The site on the bacterial transcriptional activator domain-containing protein from Streptomyces posed a problem of mixed chemistry. Its helices presented alanine, valine and leucine side chains among glutamate, lysine and arginine, so a binder had to cover nonpolar surface without stranding charges away from water or a partner.

Target sequence, possibly one domain of the protein: MLLDDGDLDAAWREAIGRADDRQLQRLADLSRETRLVDALAVYLRLVGQLKEPTGDRVYERMARLLLDARACHRALGTEEEFTACLAALRTELKRRRKLMSILDRHGL

Starting nanobody (VHH): QVQLQESGGGLVQAGGSLRLSCAASGSSGIVFRMGWYRQAPGKQRELLASIFFNDFTNYADSVKDRFTISRDNAKNTVYLQINSLKPEDTAVYYCNSKVLRSYRGLEEYWGQGTQVTVSS

Co-folded model of the target and the binder:
Amino acid sequence: MLLDDGDLDAAWREAIGRADDRQLQRLADLSRETRLVDALAVYLRLVGQLKEPTGDRVYERMARLLLDARACHRALGTEEEFTACLAALRTELKRRRKLMSILDRHGL
Amino acid sequence: QVQLQESGGGLVQAGGSLRLSCAASGSSGIVFRMGWYRQAPGKQRELLASIFFNDFTNYADSVKDRFTISRDNAKNTVYLQINSLKPEDTAVYYCNSKVLRSYRGLEEYWGQGTQVTVSS
Repeated sequence: MLLDDGDLDAAWREAIGRADDRQLQRLADLSRETRLVDALAVYLRLVGQLKEPTGDRVYERMARLLLDARACHRALGTEEEFTACLAALRTELKRRRKLMSILDRHGL
Repeated sequence: QVQLQESGGGLVQAGGSLRLSCAASGSSGIVFRMGWYRQAPGKQRELLASIFFNDFTNYADSVKDRFTISRDNAKNTVYLQINSLKPEDTAVYYCNSKVLRSYRGLEEYWGQGTQVTVSS
């Protein structure tokens, strides 16, 4: 999928079921103002896909995606729901001490 | 509007199991969170389990060893497997959905409930 700067609706339709993770994230980043909930859904989906992999790079990427998701929730006025989702993530992944430390350092 | 329909309740002997289902229908935004609650007579409604859009889950301490929440996105259905049932689990079980919409923010929907009765 190629993202262009002209027609986000067409790009979102093409991305469904076909785009790789980097293309999806770029689309979300470009769409925050016009498709805030769709962008949030991408960030959360990408966090979910990082549930199984381990390693510092994965953990830093998960933290950055969570910061993007929080920003979307703040813009929606739903930060309490982000907090609940983050708490569930921390409980399920609590044994990954490096991840917990990385999340702490990002203020998550 | 989103409509939630629970099923799978009934009468079961202590030690038994049930699988509750919650089918979602109607137009919807992004279903951010589905949850199962229960309410026994004279008691407050209590949250039992949640499943979020990114598949992370959370459970009340009282049920985490016996209950499992899961989702089938193809059927727009959320399940609660309830095992090792005790008479204390007797209650009406409710499905709850929190939906994010671009122009409306967060909306919350409730099913009508399904009765679970556990005999000793």

All structures and outcomes were computed, not measured, and may be mistaken. Residues are numbered sequentially along each chain, not by an antibody scheme. Every mutation lay in the binder's CDR loops, and each variant was built from and compared with the running best, initially the starting nanobody.

## Variant 1: F52→L

In CDR2, F52 rested against target A84, C85 and A88. With leucine there, the design ranked far worse and had no reliable pose. These small target residues probably form a shallow patch that a flat ring covers better than a branched chain.

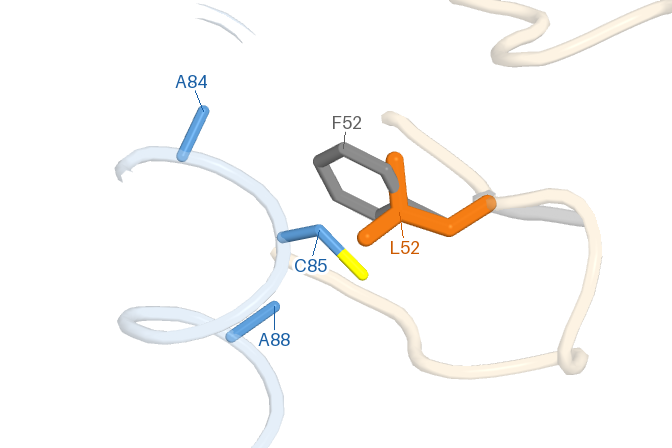
F52→L beside target A84, C85 and A88, with the old side chain gray, the new one orange and target residues blue. Throughout, dashed lines are the polar contacts of just the one model drawn; only those that persist from model to model count as bonds in the text.

## Variant 2: F32→L/F56→R

F32 in CDR1 touched target L44, H73 and E81, while F56 in CDR2 lay among target K51, A88, L89, E92 and L93. Replacing both caused a large predicted loss, and the complex could not be modelled confidently. Arginine may have brought charge too near the target's leucines, though either mutation could have been responsible.

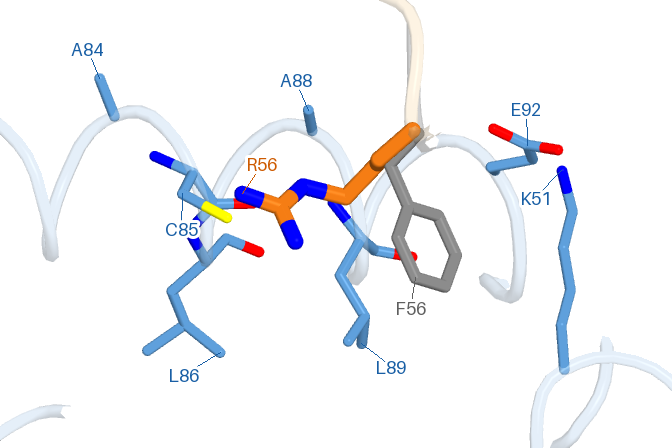
F56→R near target K51, A88, L89 and E92.

## Variant 3: F52→K/L106→Q

Lysine replaced the ring on target A84, C85 and A88, and glutamine replaced a CDR3 leucine touching target E81. The variant underperformed severely in silico, and its placement was uncertain. Burying an amine on that nonpolar patch would plausibly be costly, whatever the glutamine contributed.

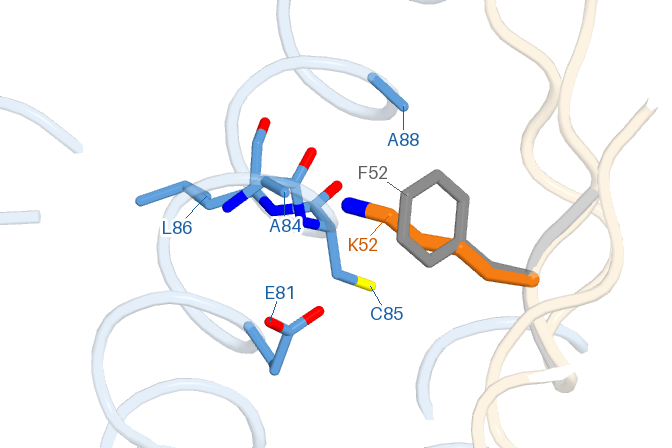
F52→K near target E81, A84, C85 and A88.

## Variant 4: F52→M

Methionine alone took the place of F52 over target A84, C85 and A88. Predicted affinity decreased sharply, and no dependable pose emerged. Since methionine, like leucine, is nonpolar, hydrophobicity without the ring's shape appeared insufficient.

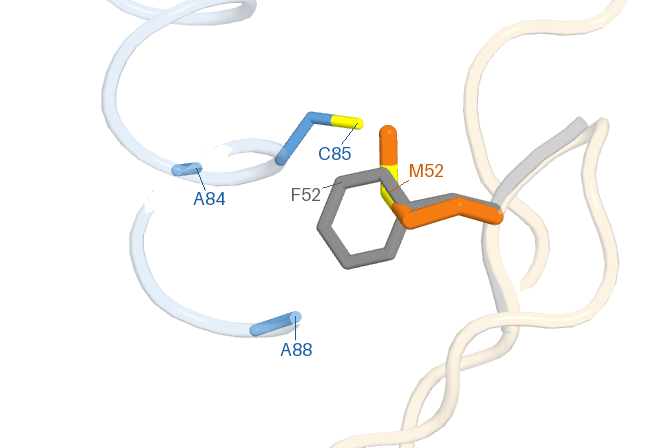
F52→M beside target A84, C85 and A88.

## Variant 5: F52→N/L100→G

Asparagine replaced F52 on the same patch, while glycine removed the CDR3 side chain touching target V37 and T78. This pair ranked far lower and gave no convincing complex. Both mutations stripped away nonpolar surface, and glycine may also have loosened the loop.

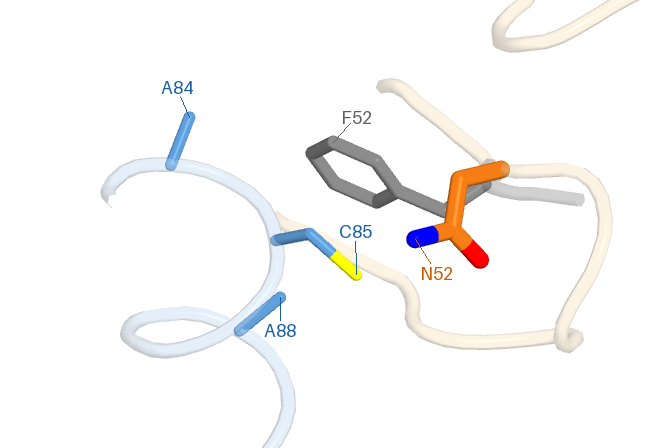
F52→N beside target A84, C85 and A88.

## Variant 6: F32→L/F56→E

F32, against target L44, H73 and E81, again became leucine, and F56, whose partners included target L89 and E92, became glutamate. The predicted loss was large, with no trustworthy pose. Repulsion from target E92 was possible, but F32→L, shared with variant 2, could explain both results.

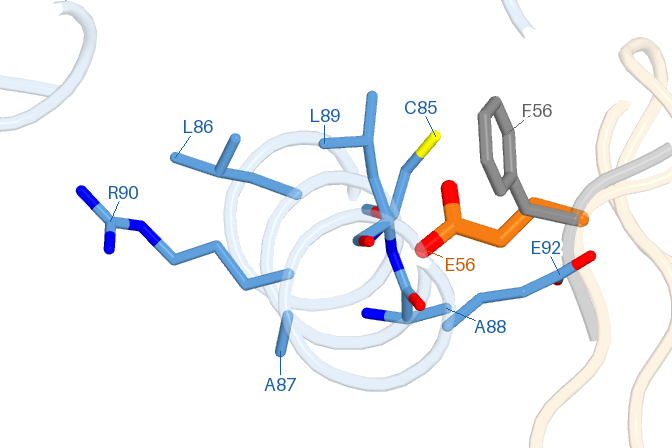
F56→E near target A88, L89 and E92.

## Variant 7: L100→R/S102→N

Within CDR3, L100 leaned on target V37 and T78, whereas S102 only grazed V37. With arginine and asparagine, the design ranked far worse and could not be placed reliably. A charged arginine was probably a poor partner for the target's valine, although it was not tested alone.

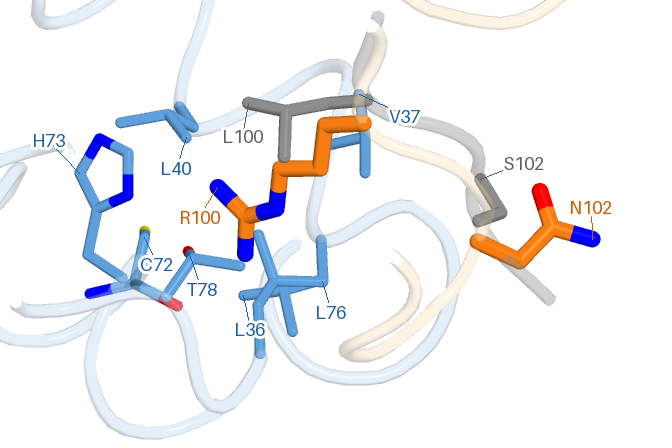
L100→R/S102→N near target V37, L76 and T78.

## Variant 8: L106→F

Phenylalanine enlarged the side chain that touched target E81. The ranking was essentially unchanged, and the starting nanobody remained the running best. The ring reached target T78 as well as E81, but the pose shifted, perhaps offsetting the added contact.

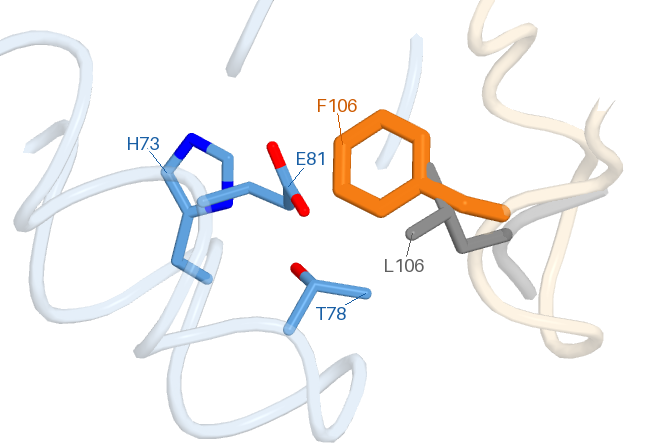
L106→F beside target H73, T78 and E81.

## Variant 9: N54→T

N54 in CDR2 held a polar side chain against target L44. The threonine variant outperformed the starting nanobody in silico and became the running best. T54 kept that contact, and the binder's neighbouring F53 now reached target R45. Threonine's methyl group may have suited the leucine while its hydroxyl preserved some polarity.

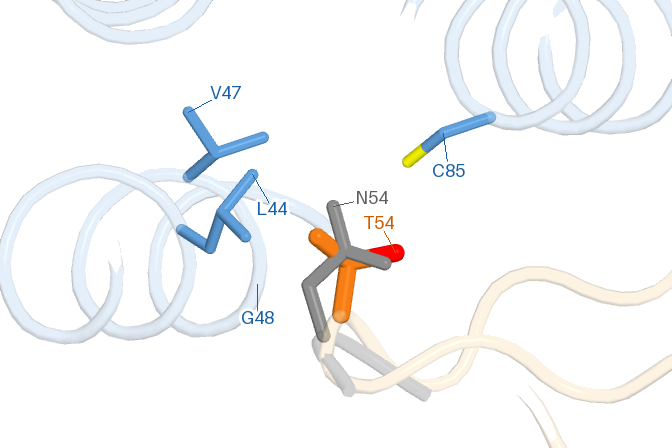
N54→T beside target L44, V47, G48 and C85.

## Variant 10: F53→N/S102→G

F53 in CDR2 spanned target A41, L44 and R45, and S102 brushed target V37. Changing them to asparagine and glycine decreased predicted affinity. N53 retained only target L44, while G102 skimmed target V37 and L76. Reduced coverage of the helix was one likely cause, and added loop flexibility another.

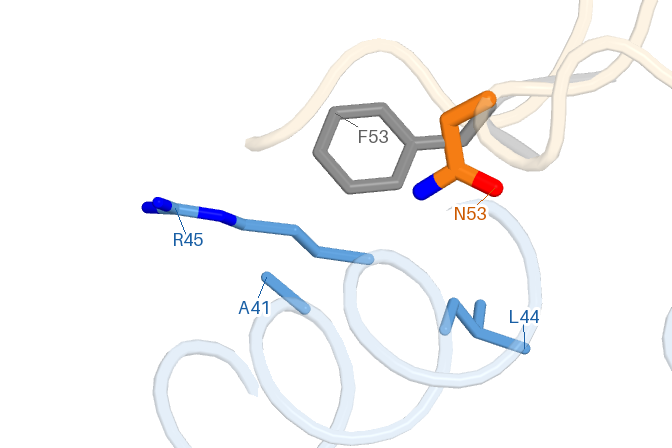
F53→N beside target A41, L44 and R45.

## Variant 11: F56→Y/R101→M

Tyrosine added a hydroxyl to the ring lying among target K51, A88, L89, E92 and L93, and methionine replaced a CDR3 arginine that scarcely met target V37. The variant ranked far lower, with no credible pose. Because R101 was peripheral, a poorly accommodated hydroxyl seemed the likelier, though unproven, cause.

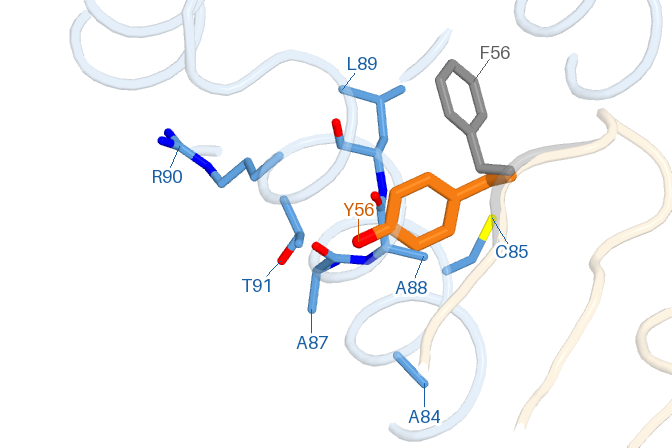
F56→Y near target C85, A88 and L89.

## Variant 12: I30→V/F32→H

In CDR1, I30 touched target V37 and A41, and F32 now contacted target L44, H73, E81 and C85. Valine and histidine together produced a predicted gain and were carried forward. V30 kept both contacts, whereas H32 kept only target E81. A polar ring might suit that glutamate better, but the contacts alone did not explain the gain.

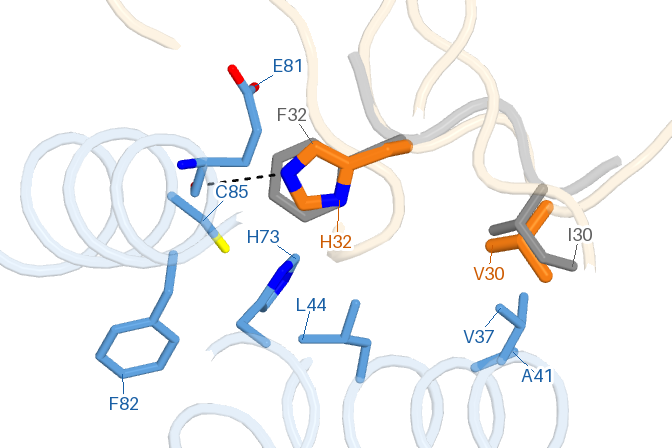
I30→V/F32→H near target V37, A41, H73 and E81.

## Variant 13: F53→P/Y103→S

Proline replaced the ring across target A41, L44 and R45, and serine replaced a CDR3 tyrosine with no stable target contact. The design ranked about level with the running best and was not retained. P53 touched only target L44, and S103 remained unengaged. Proline's rigidity may have compensated for the lost packing.

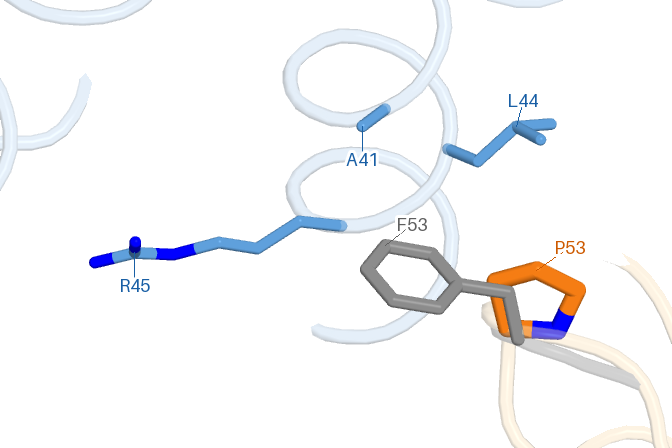
F53→P beside target A41, L44 and R45.

## Variant 14: V30→F/F52→H

V30, against target V37 and A41, grew to phenylalanine, while F52, over target A84, C85 and A88, became histidine. A large predicted loss followed, leaving the binding mode unresolved. Crowding in CDR1, a polar ring on the alanine patch, or both could have caused it.

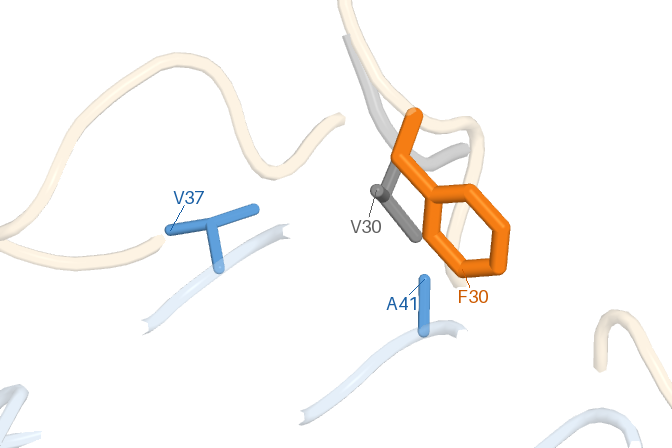
V30→F beside target V37 and A41.

## Variant 15: F53→Y/N58→D

F53, on target A41, L44 and R45, gained a hydroxyl, and N58, a CDR2 residue touching target A88, became acidic. Predicted affinity held about steady, so the running best stood. Both residues kept their contacts, suggesting that the new polar groups could remain solvated.

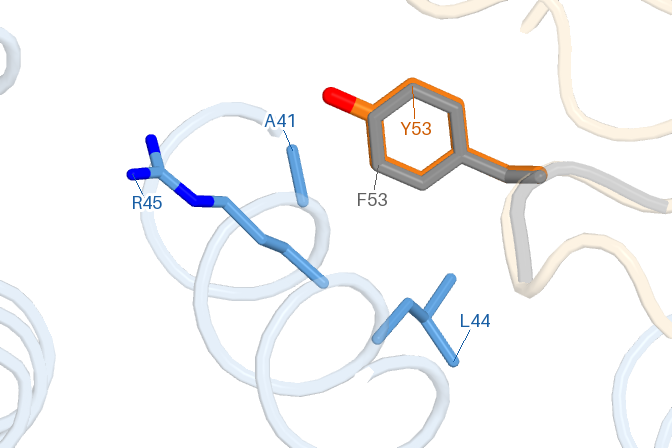
F53→Y beside target A41, L44 and R45.

## Variant 16: F53→L/R101→F

Leucine replaced F53 against target A41, L44 and R45, and phenylalanine replaced R101 at the fringe of target V37. This variant ranked higher and became the running best. L53 preserved those contacts, and F101 still only grazed the valine. A closer fit or the removal of a charge may have helped, but the unchanged contacts could not distinguish these explanations.

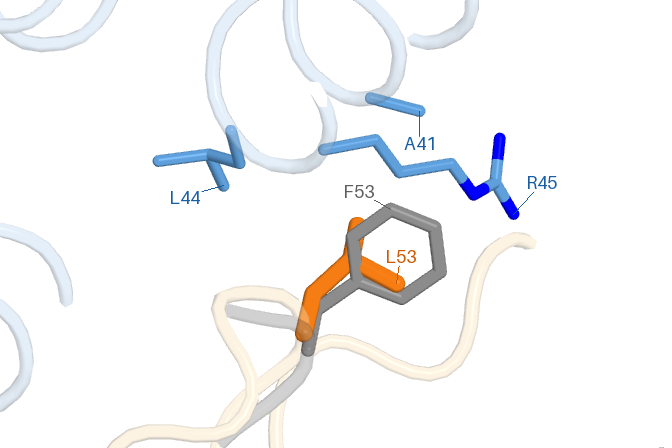
F53→L beside target A41, L44 and R45.

## Variant 17: L100→V/S102→G

L100, resting on target V37, was shortened to valine, and S102, lightly touching the same residue, became glycine. The pair underperformed in silico. V100 contacted target L76 instead, and G102 brushed both target residues. Uncovering target V37 may have mattered, although S102→G had also accompanied the loss in variant 10.

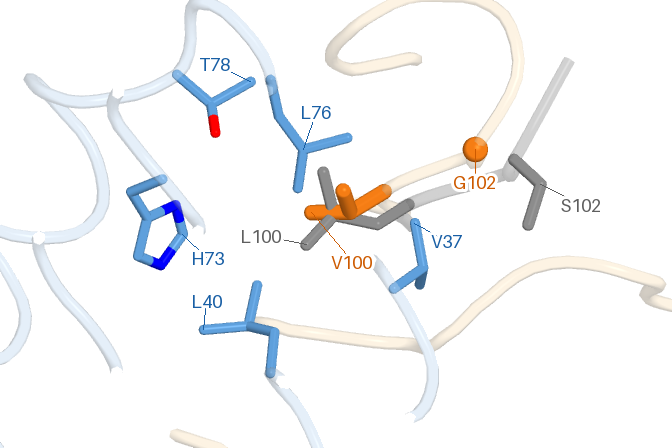
L100→V/S102→G near target V37, L76 and T78.

## Variant 18: T54→V

T54, by now touching target L44 and V47, had its hydroxyl exchanged for a methyl group. The design ranked far worse. V54 contacted target L44 and C85, binder D55 gained a backbone hydrogen bond to target K51, and binder L53 lost target R45. Since valine and threonine are similar in shape, the hydroxyl probably helped to position CDR2.

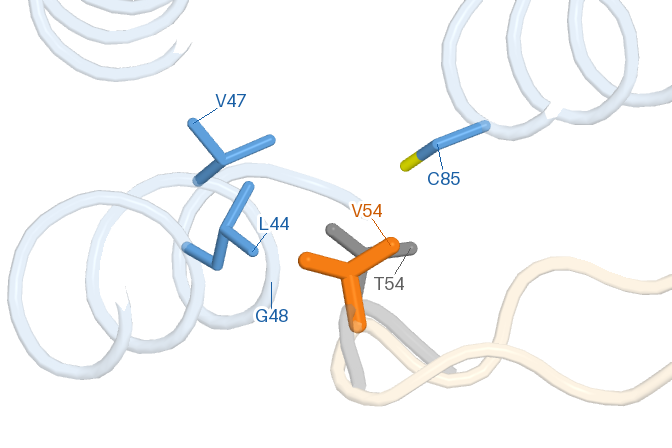
T54→V beside target L44, V47, G48 and C85.

## Variant 19: K98→L/S102→K

Leucine replaced K98 in CDR3, which lay against target E81 and formed a salt bridge with it, while lysine replaced S102 near target V37. Predicted affinity decreased steeply, and no reliable complex was obtained. Loss of the charge pair was a plausible cause, though the new lysine may have contributed.

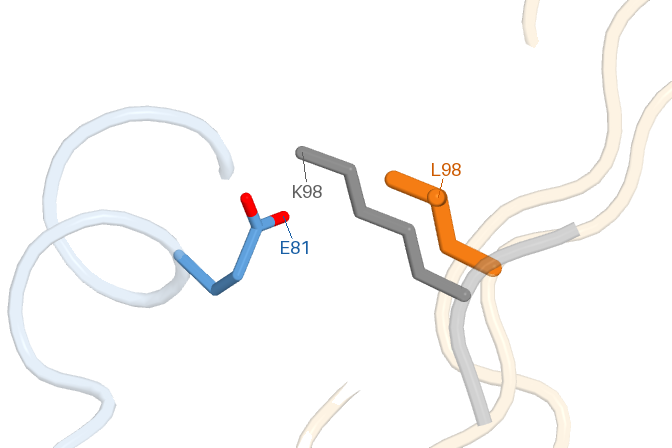
K98→L beside target E81.

## The resulting interface

Variant 16 was the best overall, carrying I30→V/F32→H/F53→L/N54→T/R101→F. It ranked far better than the starting nanobody, and in its confidently modelled interface H32 also formed a hydrogen bond to target H73.

Final sequence: QVQLQESGGGLVQAGGSLRLSCAASGSSGVVHRMGWYRQAPGKQRELLASIFLTDFTNYADSVKDRFTISRDNAKNTVYLQINSLKPEDTAVYYCNSKVLFSYRGLEEYWGQGTQVTVSS

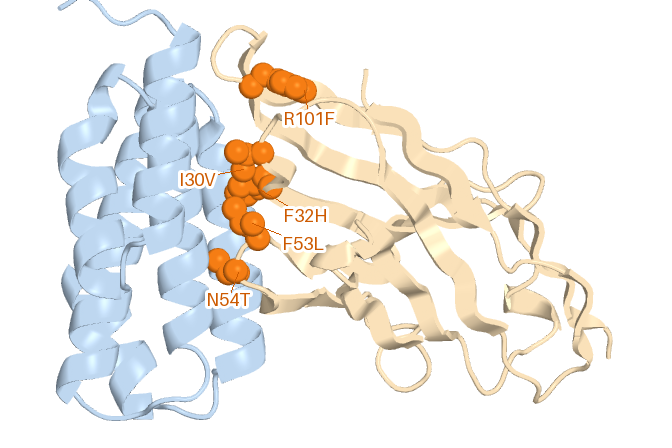
The final complex, with the target pale blue, the binder pale orange and side chains that differ from the start as orange spheres.

The predictions favored an interface carried by CDR2, with F52 over target A84, C85 and A88, F56 against the region around target L89 and L93, and a backbone hydrogen bond from T57 to target E92. Single mutations gave the firmest support to phenylalanine at binder position 52 and threonine at 54. Paired mutations, less conclusively, favored aliphatic V30, L53 and L100 along the target helix bearing V37, A41 and L44, with polar H32 and cationic K98 facing target E81. Binder position 53 accepted several shapes, and 106 accepted leucine or phenylalanine.

The changes to avoid, on these predictions, were replacing the binder's F52 or removing the hydroxyl of T54, and probably also adding charge or a hydroxyl at 56, shortening or charging L100, and giving up the K98 salt bridge.